# A minibinder against a ketosteroid isomerase-like protein

A binding site made largely of loops presents exposed backbone as well as side chains. At this site on a ketosteroid isomerase-like protein from Actinoplanes, glycines and prolines lie among charged and aromatic residues. A helical binder must cover that uneven surface while supplying partners for the polar groups it takes away from water.

Target sequence: MERDLPDVIAEITAAFEAYERALVADDVEGILAFFAPAAVRFGIADQQIGIEEQARWRRAQGGLPPGRRLKDTIIQGYGESVAVVTTLFGYPGSDVLGRQSQTWVRLPEGWRIVTAHVSEPARQPT

Starting binder, 70 residues: NRRRRRLRRIMRLFRRYYRQLRAAAGDPEVQRRLKRKMKRLYMILYENFDDLTPEEQRFLNEMRAVLMNN

A model of the two together, with the target as the first chain:
């Protein structure tokens, strides 16, 4: 299994960037289109098993808070059909960084997220 | 003290929106609208985290999980 095939890296970089644009824009249907039907997502305080649960959850949300920035994004390819994207993310006013990981699989319809996990340390009271 | 009074007013408004959000179960459009308003207030409070009481800080940590939809 070859690592980091150039075509895989290029395709996942574009797909991840498009996903992040949809997320920042609060484009709910655009966001959902990046997930496989059976995808499992663990959010900071929520979870969705399958795209129908995620759709219901996302339709009740309203975009991200302003000022999201990504840091230290890593894309890893494993053969022609699997990739993993990890990144840190932050917001103004704190040094606390969240963590995001996604497993992408090349399906007949294109690259899709099959598992996503998000975590964030609590900001300590002072 | 003007800054602290302003933060207290913002926290009261945020808590009022949160009560409305909890009462809006089953209405995703109302929930979306309320969460947008709350996120704007949240960021002001979060940028001034160290000026909040410990109880307010813990509440804000709880609300981050409610409002973050990565």
């Amino acid at each position: 299994m070859e690592r980091d095939l150039p075509d895989v890296i290029a395709e996942i970089t574009a797909a991840f960037e498009a996903y992040e644009r949809a997320l920042v824009a609060d484009d709910v249907e655009g966001i959902l289109a990046f997930f496989a039907p059976a995808a499992v997502r663990f959010g900071i305080a929520d979870q969705q098993i399958g795209i129908e649960e995620q759709a219901r959850w996302r339709r009740a949300q309203g975009g991200l808070p302003p000022g999201r920035r990504l840091k230290d994004t890593i894309i890893q390819g494993y053969g022609e059909s699997v990739a993993v994207v990890t990144t840190l993310f932050g917001y103004p006013g704190s040094d606390v960084l969240g963590r995001q990981s996604q497993t992408w699989v090349r399906l007949p319809e294109g690259w899709r997220i099959v598992t996503a996990h998000v975590s964030e340390p609590a900001r300590q009271p002072t | 003290n003007r800054r602290r009074r302003r933060l207290r007013r913002i926290m009261r408004l945020f808590r009022r929106y949160y009560r409305q959000l909890r009462a809006a179960a089953g209405d995703p459009e109302v929930q979306r609208r309320l969460k947008r308003k709350m996120k704007r207030l949240y960021m002001i409070l979060y940028e001034n985290f160290d000026d909040l009481t410990p109880e307010e800080q813990r509440f804000l940590n709880e609300m981050r999980a409610v409002l973050m939809n990565n």

All structures and outcomes here were computed, and none was measured in an experiment. Each trial made replacements in the binder and was compared with the incumbent, the best design up to that point. Residues belong to the binder unless identified as the target's.

## Trial 1: E47A and R58L

E47, in helix 2, grazed target P92 and G93, while R58, in helix 3, brushed target P125. Replacing both left predicted affinity about the same, and the starting design remained the incumbent. A47 stayed at the margin, and L58 packed against target P125, a nonpolar contact that brought the pair no evident benefit.

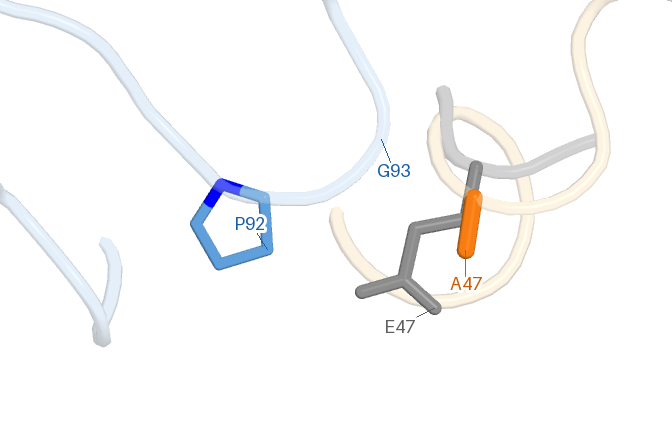
E47A near target P92 and G93, with the old side chain in gray, the new one in orange and target residues in blue. Dashes in these pictures mark polar contacts in a single prediction; the text counts only contacts that most of the models share.

## Trial 2: K35L

K35, in helix 2, lay against target Q61 and hydrogen-bonded to it. Leucine was predicted to be harmless and was not adopted. It kept the packing without the hydrogen bond, suggesting that this bond was dispensable, although a new salt bridge between D50 and target R123 may have compensated.

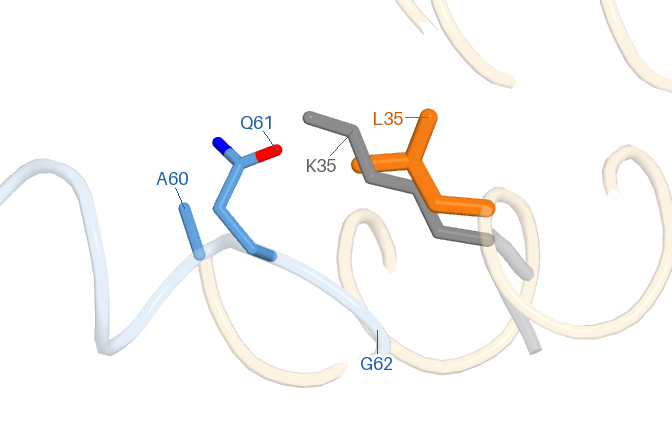
K35L beside target A60, Q61 and G62.

## Trial 3: R36Y and A65I

R36, in helix 2, formed a salt bridge with target D26 and rested on target G62. A65, in helix 3, barely reached target I44 and A45. The pair came out behind in the prediction and was discarded. No reliable binding arrangement emerged, so the effects of losing a charge and adding bulk could not be separated.

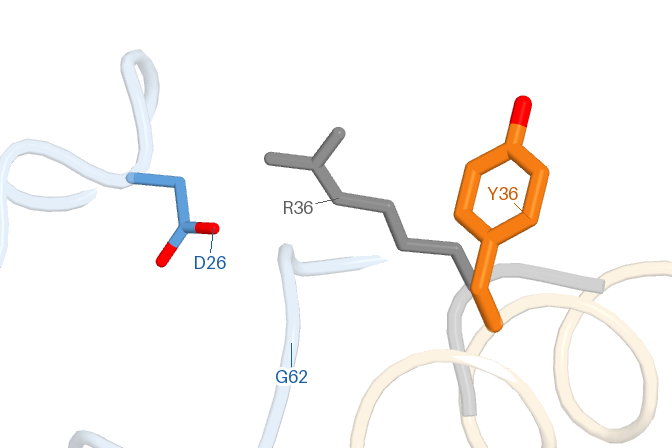
R36Y with target D26 and G62.

## Trial 4: Q57Y and M68N

Q57, in helix 3, packed against target P125 and hydrogen-bonded to target T126. M68, in the C-terminal loop, lay on target P65 and Y91. These replacements produced a large predicted loss and were rejected. The complex could not be modelled with confidence; disruption of either the polar or the hydrophobic contacts might have been responsible.

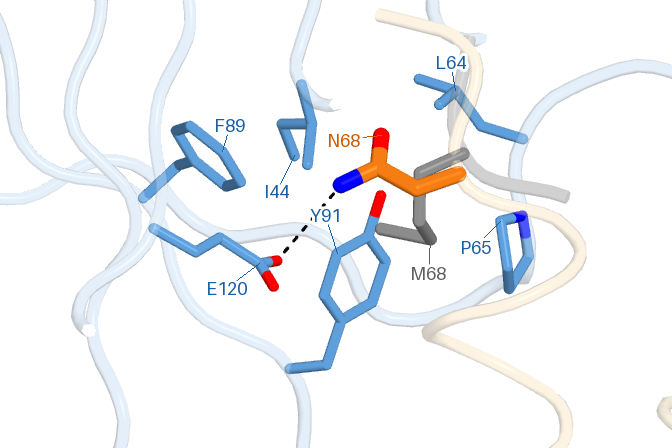
M68N among target I44, L64, P65, F89, Y91 and E120.

## Trial 5: R36K

This replacement shortened the side chain that paired with target D26 but preserved its charge. Predicted binding hardly changed, and the incumbent stood. K36 still packed against target G62 but made no salt bridge, which suggested that the ion pair contributed little.

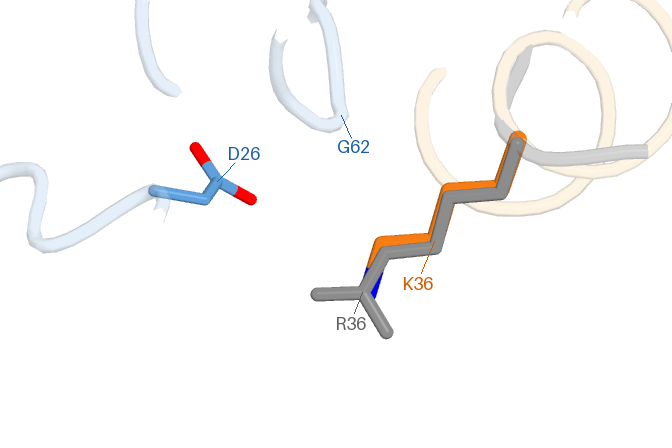
R36K with target D26 and G62.

## Trial 6: K39R

K39, in helix 2, hydrogen-bonded to the backbone of target G62 and G63 and packed against target G63 and P65. With arginine, predicted affinity rose, and this design became the incumbent.

R39 bonded to the backbone of target Q61 and G63 and extended its packing to target L64. Its flat guanidinium group, able to donate hydrogen bonds in several directions, probably suited the loop's exposed carbonyls. Elsewhere, N69 gained a hydrogen bond to target R41, while Y46 lost its hydrogen bonds to target S94 and R123.

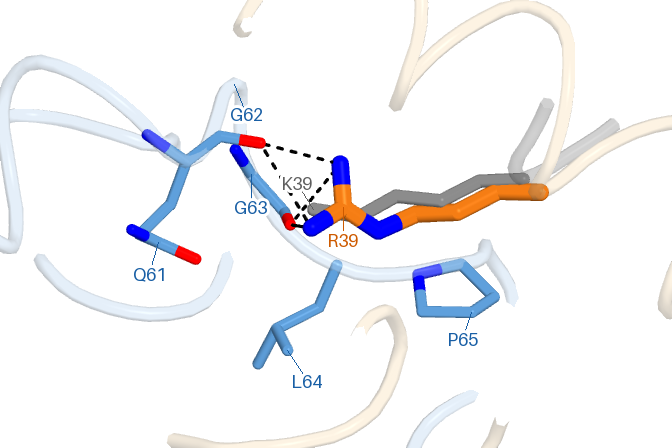
K39R along target Q61, G62, G63, L64 and P65.

## Trial 7: Q31M and R64E

Q31, in helix 2, rested on target A60, and R64, in helix 3, formed a salt bridge with target E120. Predicted binding was weaker, so neither replacement was kept. M31 preserved the packing, but E64 placed a negative charge beside target E120. Repulsion was the likely cause, though the charge reversal was not tested alone.

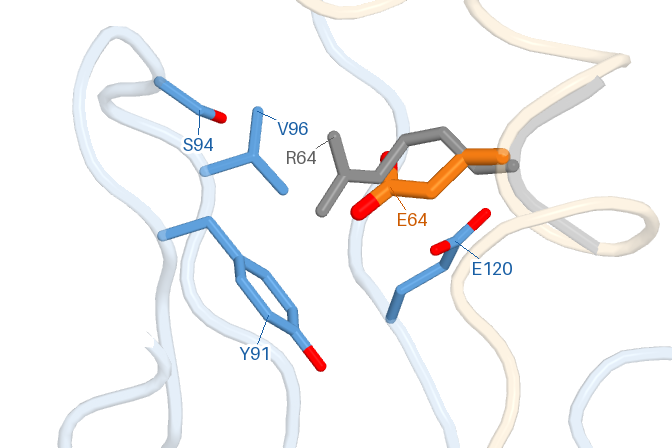
R64E near target Y91, S94, V96 and E120.

## Trial 8: R32A

R32, in helix 2, stretched along target R59 through G62 and hydrogen-bonded to the backbone of target R59. Trimming it was predicted to be harmless, and the incumbent was retained. A32 packed against target A60, and their backbones shared a hydrogen bond. The long side chain apparently added little.

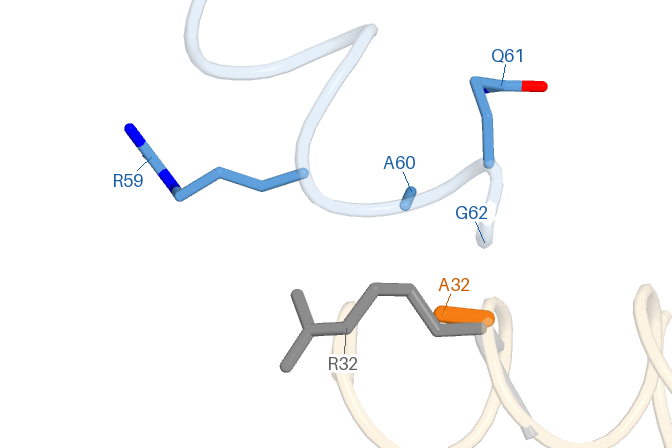
R32A beside target R59, A60, Q61 and G62.

## Trial 9: N61K

N61, in helix 3, packed against target R123 and hydrogen-bonded to its backbone. Lysine lowered predicted affinity and was rejected. The packing survived, but that bond disappeared, as did those from Q57 to target T126. A longer, positively charged side chain probably fitted poorly against this arginine-bearing tail.

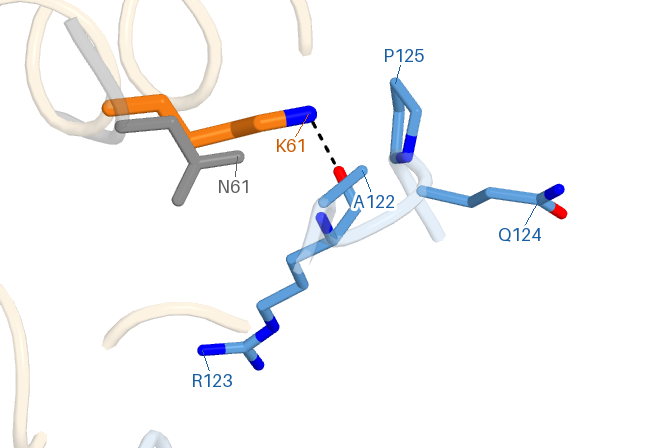
N61K beside target A122, R123, Q124 and P125.

## Trial 10: A25E

A25 sat in a loop with no persistent target contact. Glutamate was neutral in the prediction and was not carried forward. It likewise found no steady partner, as expected away from the interface.

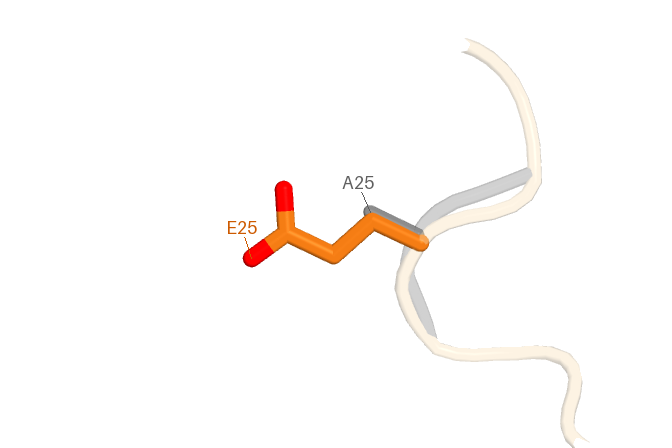
A25E, with no target residue close enough to be drawn.

## Trial 11: N61Y

Here an aromatic ring replaced the amide that bonded to the backbone of target R123. This was predicted to be harmful, and asparagine stayed. Y61 only skimmed target E120 through R123. Lysine and tyrosine had both lost the backbone bond, suggesting that the position needed a short polar group with the right reach.

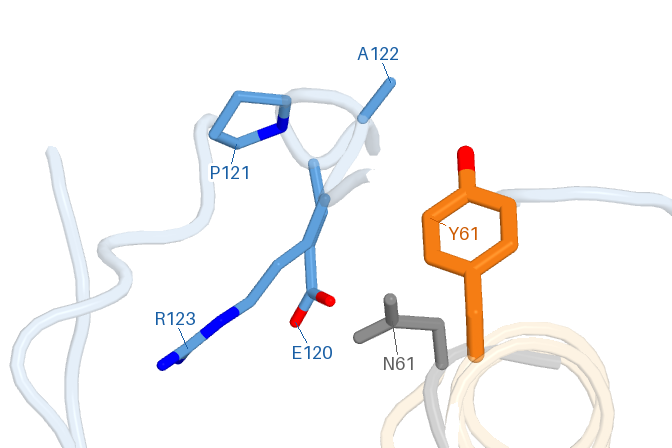
N61Y near target E120, P121, A122 and R123.

## Trial 12: E47A and N70P

E47 lightly touched target G93. The terminal N70 packed against target L23, L64 and V118, and hydrogen-bonded to target R58, R68 and Q100. Together the replacements gave a large predicted gain, and both entered the new incumbent.

A47 remained peripheral. P70 packed against target F89, Q100 and V118, with its backbone hydrogen-bonded to target R41, while A65 gained contact with target A45. A rigid, nonpolar ring plausibly suited these strand residues and steadied the terminus. The neutral pair in trial 1, which included E47A, also pointed toward proline, but N70P was never tested alone.

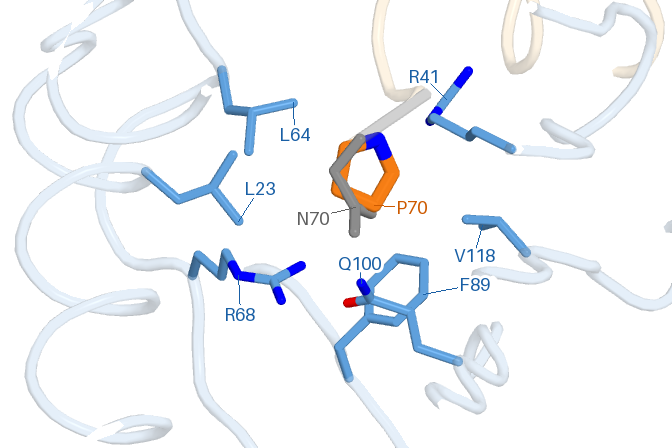
N70P among target L23, R41, L64, R68, F89, Q100 and V118.

## Trial 13: P28A and Y46D

In helix 2, P28 rested on target A60, and Y46 lay against target S94 and R123. Predicted affinity fell, and the pair was dropped. A28 kept its contact. D46 hydrogen-bonded to target S94 and formed a salt bridge with target R123, but D50 lost its own bridge to that arginine. The new ion pair may merely have displaced an existing one.

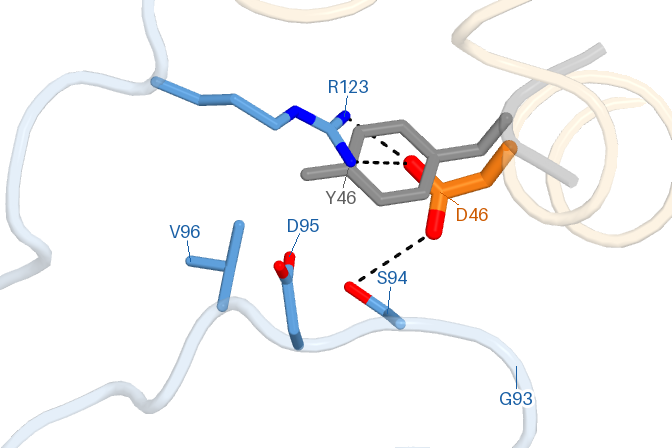
Y46D beside target G93, S94, D95, V96 and R123.

## Trial 14: Q57V

Q57 lay on target P125 and bonded to the side chain and backbone of target T126. Valine came out behind in the prediction and was not kept. It preserved the packing but could not make those hydrogen bonds, and the bridge from D50 to target R123 also vanished. The target's terminus appeared to need a polar partner.

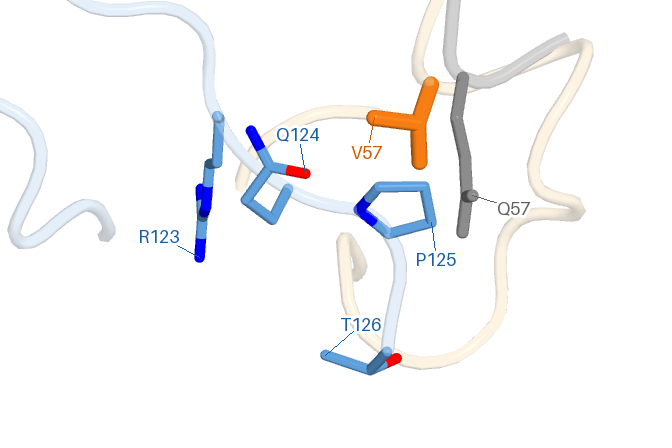
Q57V near target R123, Q124, P125 and T126.

## Trial 15: Y46D

The ring that packed against target S94 and R123 was now replaced on its own. The result was a predicted loss, leaving the incumbent in place and showing that Y46D could do harm without P28A. D46 again took over the salt bridge from D50, and R64 ended up near the like-charged target R123. The ion pair apparently could not substitute for tyrosine.

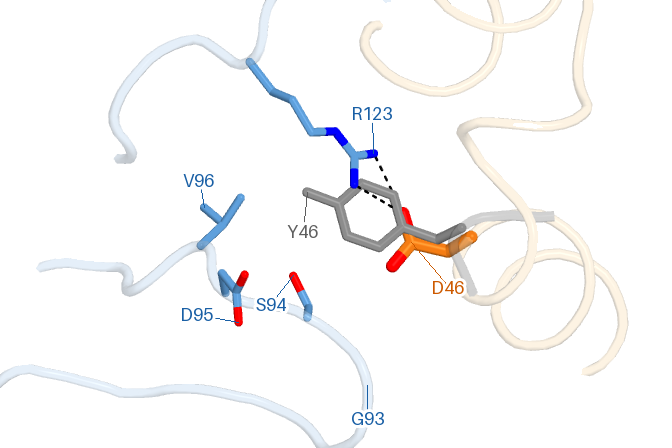
Y46D with target G93, S94, D95, V96 and R123.

## Trial 16: R39M

R39 bonded to the backbone of target Q61 and G63 and packed against target L64 and P65. Methionine weakened predicted binding and was rejected. Of these contacts, only the one with target P65 remained. Comparison with lysine and arginine suggested that a long side chain also needed hydrogen-bond donors here.

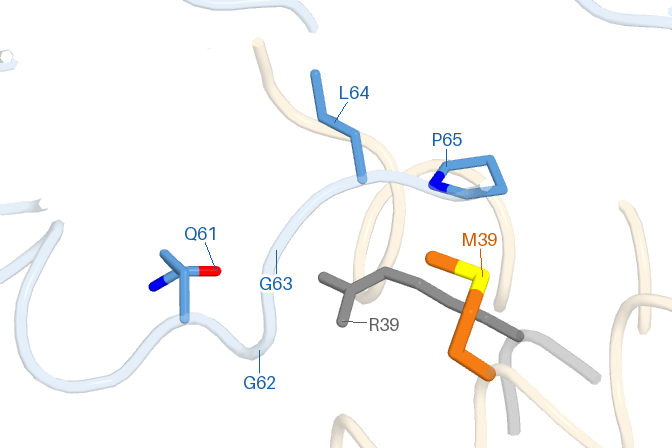
R39M along target Q61, G62, G63, L64 and P65.

## Trial 17: Y46F

This replacement removed only the hydroxyl from the ring lying on target S94 and R123. Predicted affinity fell sharply, and tyrosine was retained. F46 kept both contacts and added target V96, while A65 lost contact with target A45. The contacts did not explain so large a loss, since the incumbent's Y46 showed no hydrogen bond to the target.

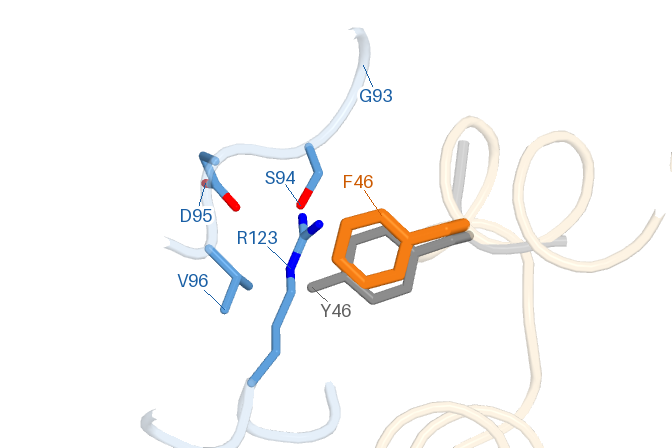
Y46F beside target G93, S94, D95, V96 and R123.

## Trial 18: Q31E and P54V

Q31 packed against target A60, while P54, in helix 3, grazed target P125. The pair made little difference to predicted binding and was not adopted. E31 kept its contact, and V54 settled against target P125. As in trial 1, extra nonpolar packing there brought no apparent reward.

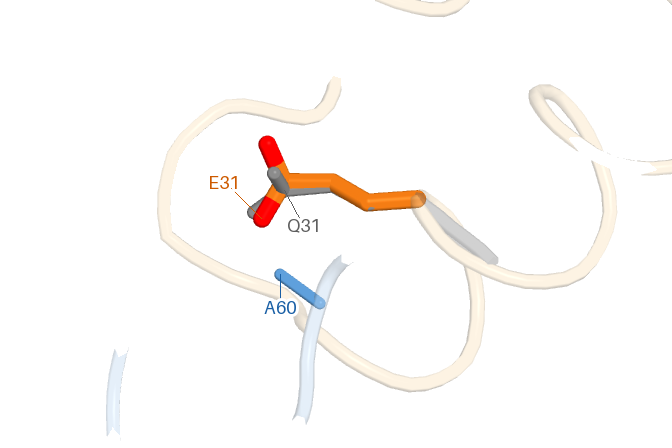
Q31E beside target A60.

## Trial 19: Q31E and Y46D

Acidic side chains replaced Q31, on target A60, and Y46, on target S94 and R123. The combination was predicted to be harmful and was discarded. E31 packed as before, while D46 bonded to target S94 and R123, again at the expense of the D50 bridge. Given trial 15, Y46D was the likely cause.

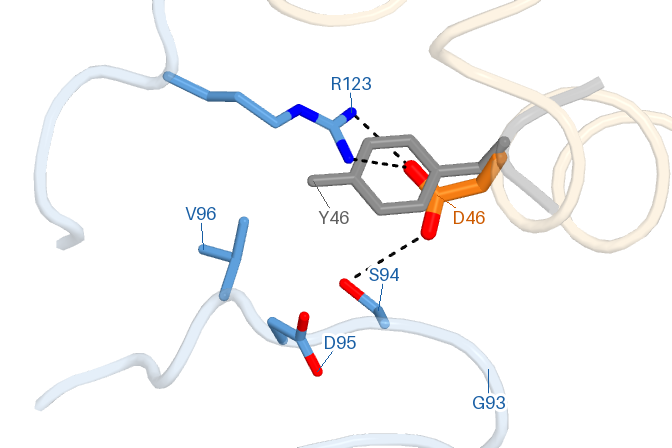
Y46D near target G93, S94, D95, V96 and R123.

## What the target wants from a binder

The best design came from trial 12 and carried K39R, E47A and N70P. Its predicted binding was far stronger than that of the starting design, and its interface was modelled with confidence.

Final binder: NRRRRRLRRIMRLFRRYYRQLRAAAGDPEVQRRLKRKMRRLYMILYANFDDLTPEEQRFLNEMRAVLMNP

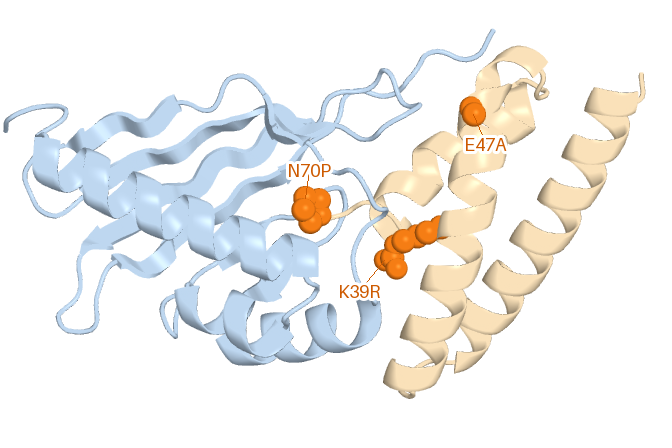
The final complex, with the target in pale blue, the binder in pale orange and side chains that differ from the start as orange spheres.

The predictions favored hydrogen-bond donors matched to the target's exposed backbone: arginine at binder position 39 for the loop around target G63, asparagine at 61 for target R123, and glutamine at 57 for target T126. They also favored tyrosine at 46, against target S94 and R123. Paired replacements gave less direct support for a positive charge at 64, opposite target E120, and for proline at 70, against target F89 and V118. Positions 25, 32 and 35 tolerated the single replacements tried, and position 36 accepted lysine.

The predictions argued against nonpolar side chains at 39 or 57, larger ones at 61, aspartate or phenylalanine at 46, and probably an acid facing target E120. An added salt bridge or packing contact was not in itself enough to raise predicted affinity.